Designing a minibinder for a Sulfuricella membrane protein

A methionine lies in a proline-rich loop of the target, a membrane protein from unclassified Sulfuricella, possibly shown here as just one domain. That loop, with nearby helical and strand residues, faces the helices of an 81-residue minibinder. Every structure and outcome below reflects a computer model's judgment of the interface, not a laboratory measurement.

Target: MLRALLTASLLLQLTACATTPAPIARGPFMPVSLKQALSAEAVGSRVRWGGMVISVAPLKTESCFEILSRPLDSDGEPQQTDQTEGRFIACGAGFYDPAAYPAGREITFVGSVQAPAECKIGAYEFSCPRLAIESLHLWPKLEPHYYRYYDPFWGPWPYRHPYWLY

Starting binder, the first running best: QNPDSAEARKAAIEELRQIIREIQQPGRDAKKLIRQLEALLKRASEGLSIFVNSLIQALKEGSEEGIEMVIDKFEKAMAAQ

Folding the sequences together gives this model.
Amino acid sequence: MLRALLTASLLLQLTACATTPAPIARGPFMPVSLKQALSAEAVGSRVRWGGMVISVAPLKTESCFEILSRPLDSDGEPQQTDQTEGRFIACGAGFYDPAAYPAGREITFVGSVQAPAECKIGAYEFSCPRLAIESLHLWPKLEPHYYRYYDPFWGPWPYRHPYWLY
Amino acid sequence: QNPDSAEARKAAIEELRQIIREIQQPGRDAKKLIRQLEALLKRASEGLSIFVNSLIQALKEGSEEGIEMVIDKFEKAMAAQ
């Protein structure tokens, strides 16, 4: 019993390190590109796509995200690169508050490819790949590179020393 | 050959069906099948390449669930045509 409890505790610690977030972890996923997603054969393919939030539009019974696509790393996180296949639309049932998903945040979806949506950037109209959301993960805000190591995240010493040191 | 012609598309679909039959046999040679799929990919239309790429990935990962998912999706897509 004691050896089994210690072994289980060690295994849990090992699995907590550098893992894909549970909402986006369960495959299998088809490697469908955004270009391929415009074809009829793509409809119904289960994919994992991600990138940067451009906007969220709540509608009557669903909400739709507009995303600038980015390649994903092995954990499913959008890479910090200028590379993109373009935009895709991800729609899910219910209300997604645009204030909770502001432009510039990084997000990953798991879902099913749908028939393309019609998209518009300014006066330019085009067919956009479309995804029906199964699950999603909103990544933490990006922080400056060096501040994770040397950032005085507690702030300068005076902030830890309130007036009323009583 | 033009991968978008009706004749080229039919030939590529039939080639993929033959590869799928081999994938479903006991004792399949995954490395051989991946090579065949990679060669087919060079001639596949964008739509067909979805299934070809997905089978390559599933074979490389050793994912039986992935293989079954792709085959099911392919058969449904062909039946709808």

1. Binder G47, in helix 3, only brushes target S39 and E41. How does G47->L fare? Prediction: The candidate underperforms the start by a wide margin in silico, and the model cannot place it reliably. Glycine has no side chain, so leucine probably demands room that this close approach lacks.

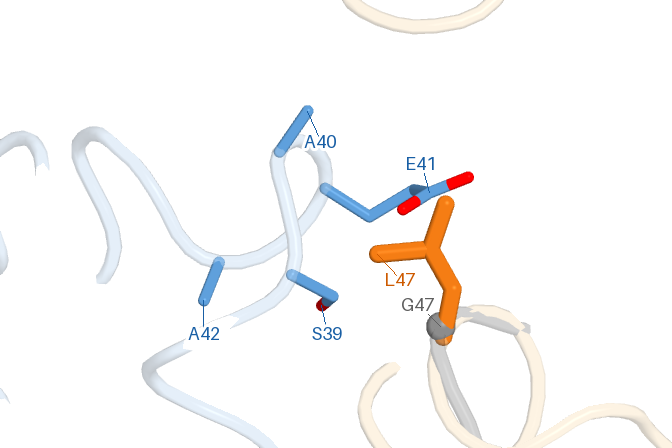
G47->L overlaid on the earlier pose near target S39 and E41, with the old side chain gray, the new one orange and target residues blue. Here and below, any dashes link polar atoms that lie close in one sampled model; the description keeps to bonds found in a majority of the models.

2. Binder M69, in helix 4, rests against target P28 and M30. What does M69->W do? Prediction: It underperforms severely in silico, with no dependable docking. A flexible methionine can mold itself to the loop, whereas tryptophan's rigid double ring may not fit.

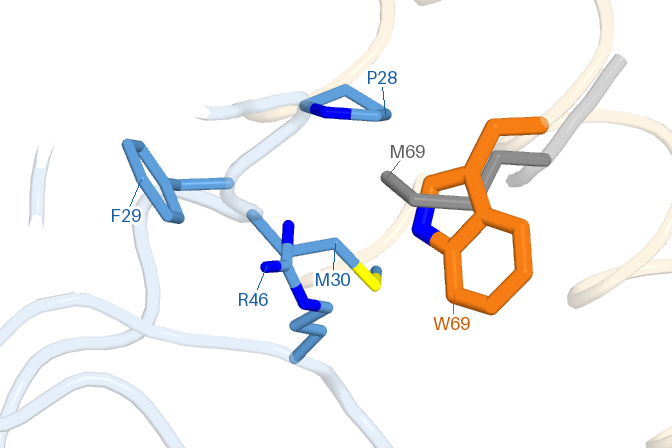
M69->W beside target P28, F29 and M30.

3. Binder A58, in helix 3, makes no lasting target contact. What follows from A58->F? Prediction: This candidate far outperforms the start in silico and becomes the running best. F58 lies against target P28 and M30, and binder V70 now meets M30 too. The ring likely fills vacant space, burying nonpolar surface that alanine cannot reach.

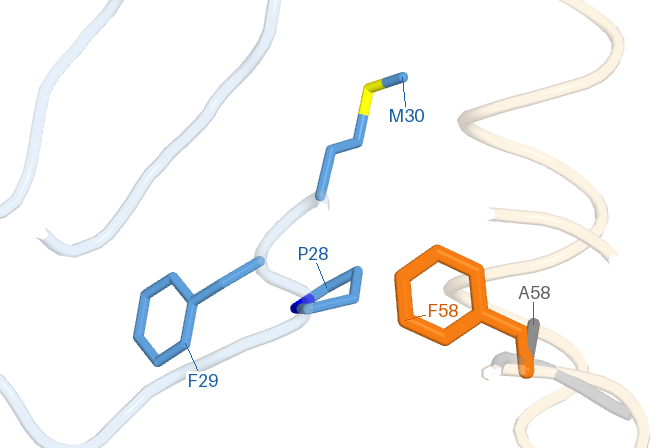
A58->F with target P28, F29 and M30.

4. Binder E46, in helix 3, leans on target K35 and Q36, having formed a salt bridge with K35 at the start. Binder M78, in helix 4, has no consistent contact. How do E46->L and M78->Q fare together? Prediction: The pair outperforms the running best in silico, and both replacements carry forward. L46 keeps the same partners, while Q78 stays off the target. Leucine may suit the hydrocarbon stems of K35 and Q36, but neither replacement can be credited alone.

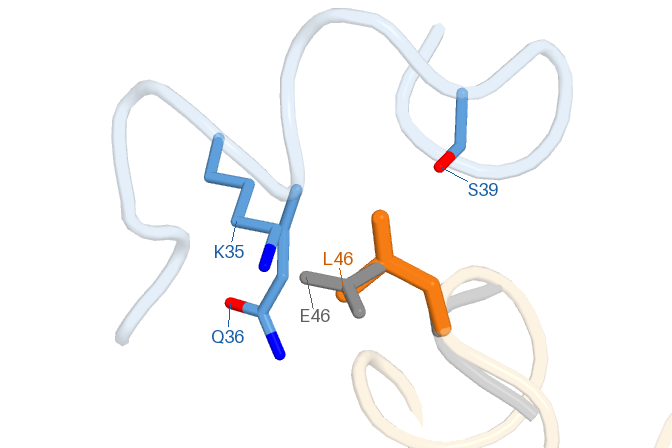
E46->L near target K35, Q36 and S39.

5. Binder R9, in helix 1, now just grazes target E41, its original salt-bridge partner. Binder I50, in helix 3, nestles against target Q36, E41 and A42. What about R9->K with I50->F? Prediction: In silico the candidate underperforms badly and finds no trustworthy placement. Lysine preserves the charge, so crowding by phenylalanine is the likelier cause, though the pairing leaves this unproven.

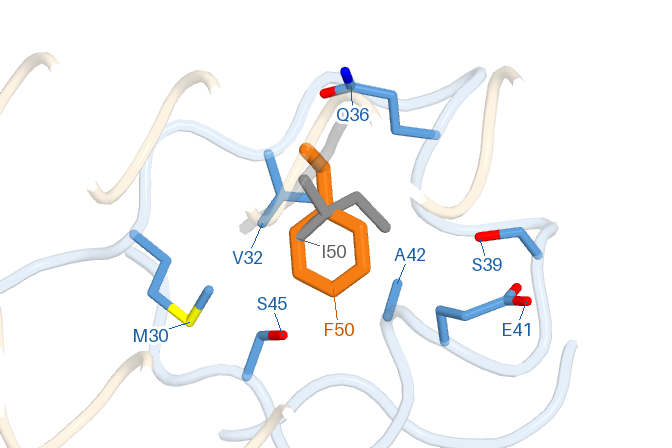
I50->F among target V32, Q36, E41 and A42.

6. With binder I50 still against target Q36, E41 and A42, how does I50->M compare? Prediction: It underperforms the running best in silico. M50 keeps those neighbors and adds target M30 and V32, while binder K73 reaches A42. Wider contact need not mean better fit, and isoleucine's compact, branched shape may matter more than reach.

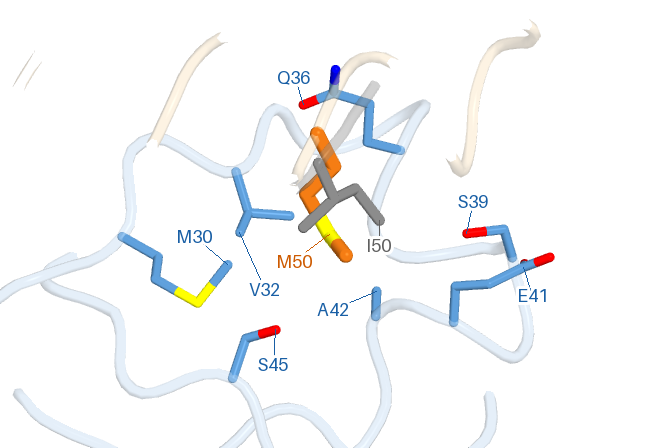
M50 from I50->M with target M30, V32, Q36, E41 and A42.

7. Binder R9 has only its faint contact with target E41. What happens with R9->Y? Prediction: The candidate draws level in silico, so the running best stands. Tyrosine also merely skims E41, suggesting that a positive charge here contributes little.

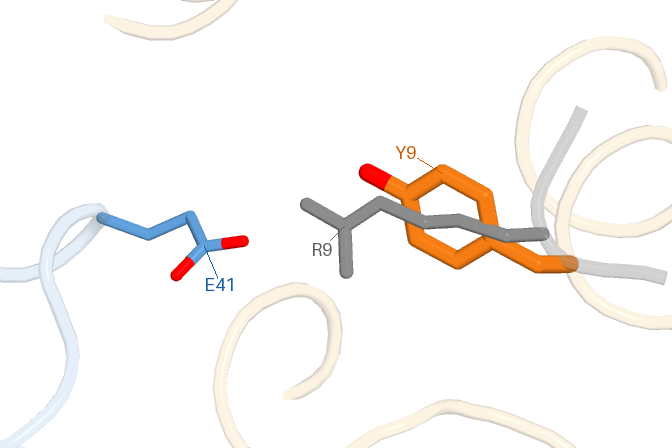
R9->Y beside target E41.

8. Binder G47 skirts target S39 and E41, and binder I50 contacts Q36, E41 and A42. How do G47->Y and I50->L fare? Prediction: Together they underperform heavily in silico. Y47 meets E41, but binder F51 loses it, and L50 touches M30 and A42 while giving up Q36 and E41. Tyrosine may displace its neighbors, although leucine's different branching could also contribute.

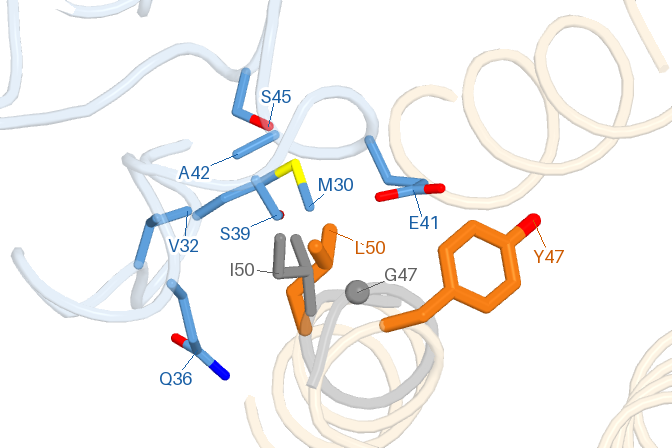
G47->Y and I50->L near target M30, Q36, S39, E41 and A42.

9. Binder E65, in helix 4, sits against target P28. What is the effect of E65->D? Prediction: The two designs are about even in silico, and E65 stays. The shorter aspartate keeps the charge but hardly reaches P28, so that contact seems minor.

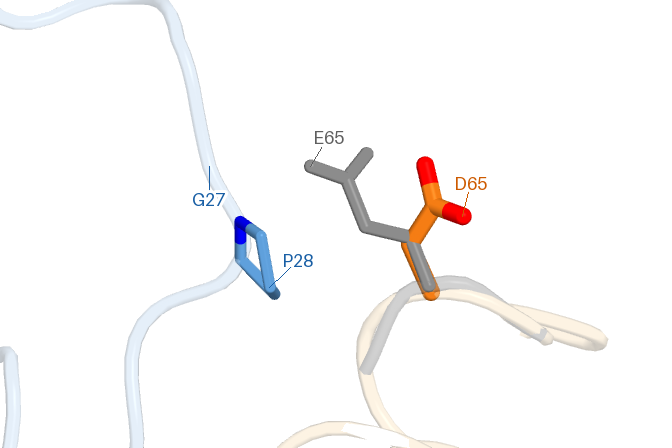
E65->D beside target G27 and P28.

10. Binder S54, in helix 3, touches target M30. How does S54->F turn out? Prediction: It underperforms drastically in silico, leaving the binder's position uncertain. Serine already reaches M30, so there is probably no space for a ring, unlike the situation one helical turn away at position 58.

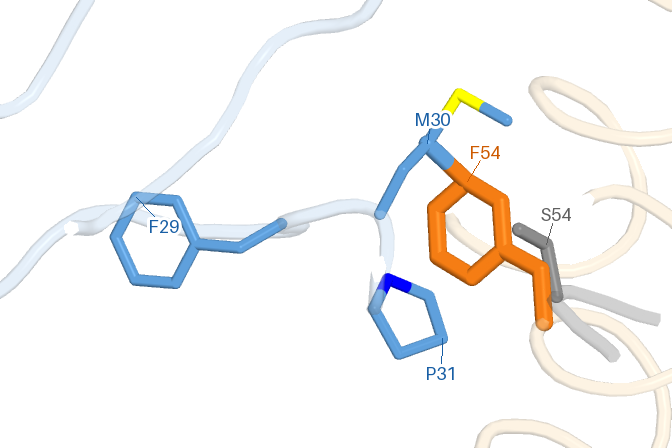
S54->F with target F29, M30 and P31.

11. Binder K73, in helix 4, contacts target M30 and S45 and hydrogen-bonds to the backbone of E41 and V43. What does K73->N bring? Prediction: Outperforming the running best in silico, this candidate takes its place. N73 trades those contacts for a hydrogen bond to the backbone of target G44. Binder E65 gains a salt bridge with target R26, and the F58 contact with M30 registers again. The short amide may let the binder settle better along the loop.

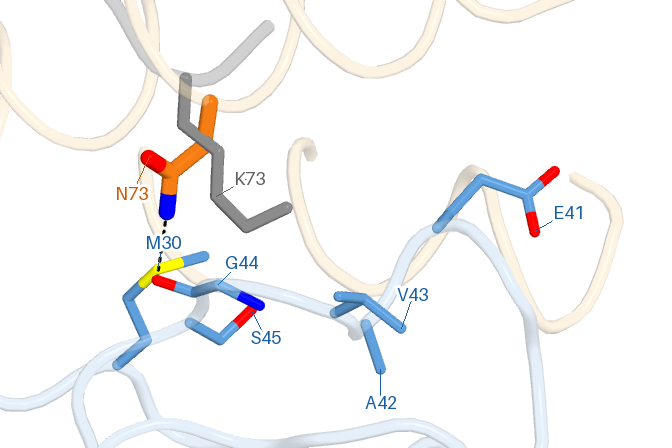
K73->N near target M30, E41, V43, G44 and S45.

12. Binder I50 now lies among target V32, Q36, E41 and A42. How does I50->N compare? Prediction: The candidate underperforms by a large margin in silico, with no credible bound arrangement. Asparagine is not much smaller, but burying its polar amide without hydrogen-bond partners would be costly.

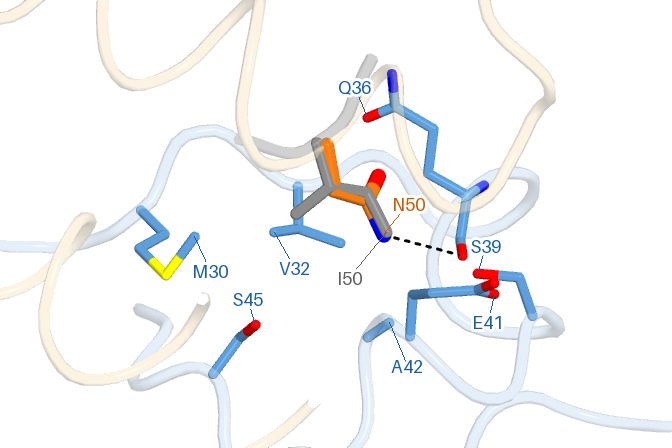
I50->N among target V32, Q36, E41 and A42.

13. Binder F51, in helix 3, rests on target E41, and binder G66, in helix 4, lightly touches P28. What follows from F51->H with G66->I? Prediction: They underperform sharply in silico, and the model settles on no clear complex. Histidine offers a smaller, more polar ring, and isoleucine may crowd the loop. Either could be responsible.

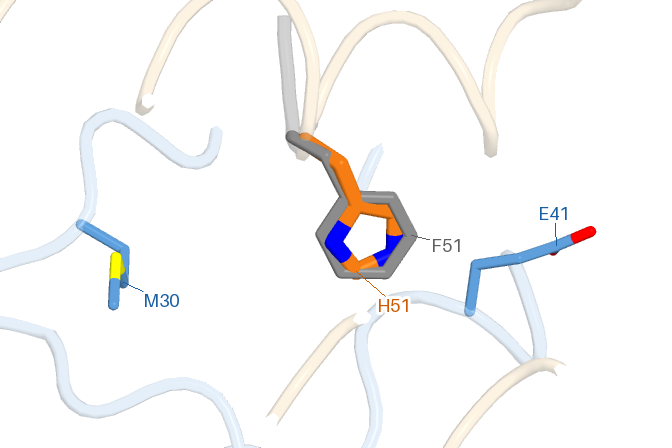
F51->H with target M30 and E41.

14. Binder L46 lies along target K35 and Q36, and binder S54 meets M30. How do L46->F and S54->E fare? Prediction: In silico this pair greatly underperforms and cannot be docked with confidence. Glutamate would put bulk and charge beside M30, consistent with tight space at position 54, but the new ring at 46 may share the blame.

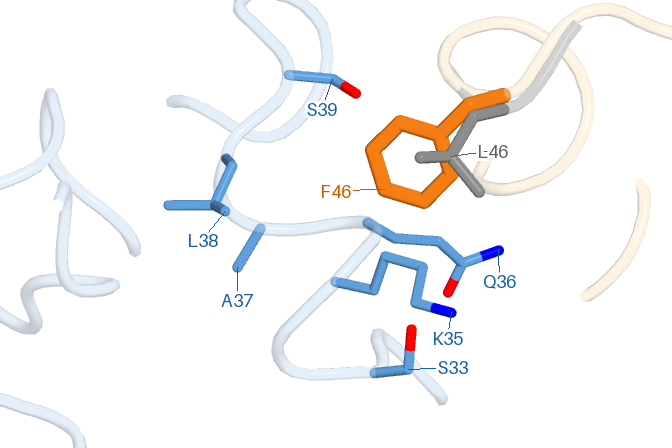
L46->F overlaid on the earlier pose near target K35, Q36 and S39.

15. Binder F51 contacts target E41, while binder E65 pairs with R26 and touches P28. What do F51->W and E65->Y do? Prediction: The candidate underperforms steeply in silico. W51 still meets E41, but Y65 loses the salt bridge and only grazes P28. The missing charge pair is a plausible cause, as is tryptophan's extra bulk.

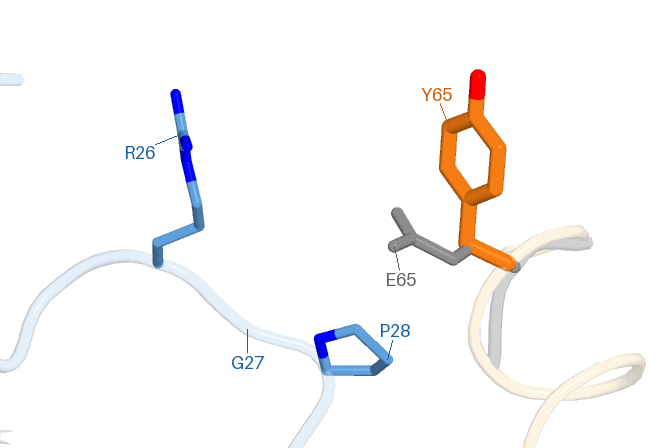
E65->Y beside target R26, G27 and P28.

16. Binder L46 remains against target K35 and Q36. How does L46->I compare? Prediction: It roughly ties in silico, so leucine is kept. I46 has the same partners, suggesting that this position accepts either branching pattern.

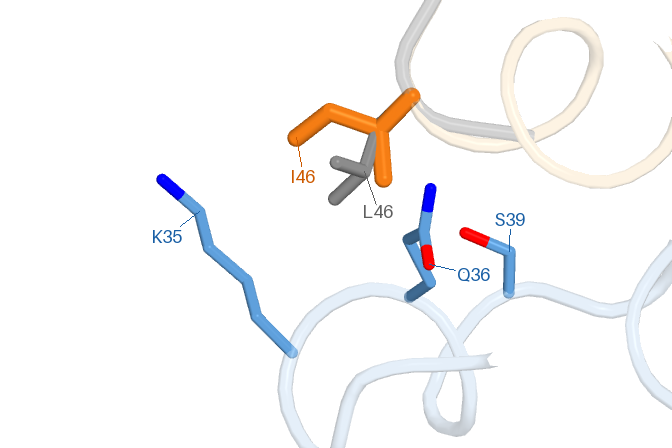
L46->I near target K35, Q36 and S39.

The overall best is candidate 11, carrying E46->L, A58->F, K73->N and M78->Q. It far outperforms the start in silico, and its interface is predicted with confidence.

Final binder: QNPDSAEARKAAIEELRQIIREIQQPGRDAKKLIRQLEALLKRASLGLSIFVNSLIQFLKEGSEEGIEMVIDNFEKAQAAQ

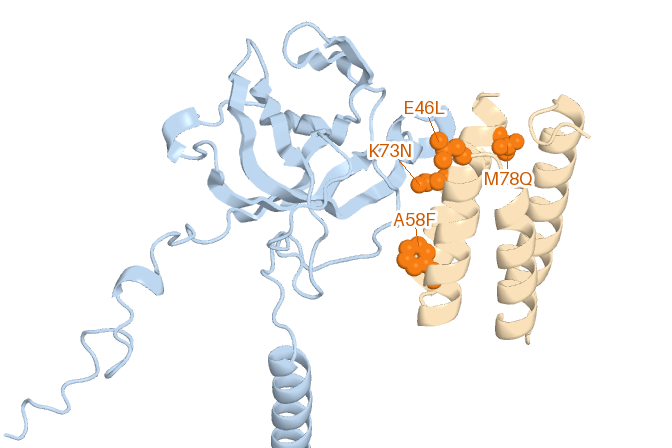
The final complex, with the target pale blue, the binder pale orange and side chains that differ from the start as orange spheres.

The predictions favor a binder that covers target P28 and M30 with fitted nonpolar side chains: an aromatic ring at 58 and a flexible methionine at 69, with V70 alongside. They favor isoleucine at 50, against target V32, Q36, E41 and A42, and accept leucine or isoleucine at 46, along K35 and Q36. Binder F51 covers E41, although its replacements appear only in pairs.

Around this core, the favored polar contacts include a short amide at binder position 73 bonding to the target's G44 backbone and an acid at 65 near R26. Binder S49 and Q57, never varied, hydrogen-bond to target Q36 and the F29 backbone. Position 9 seems to matter little.

The predictions argue against bulk at binder positions 47 and 54, and possibly 66, against tryptophan at 69, and against a polar or longer side chain at 50. Added size is favored where there appears to be a gap to fill, while positions already close to the target are better left as they are in size.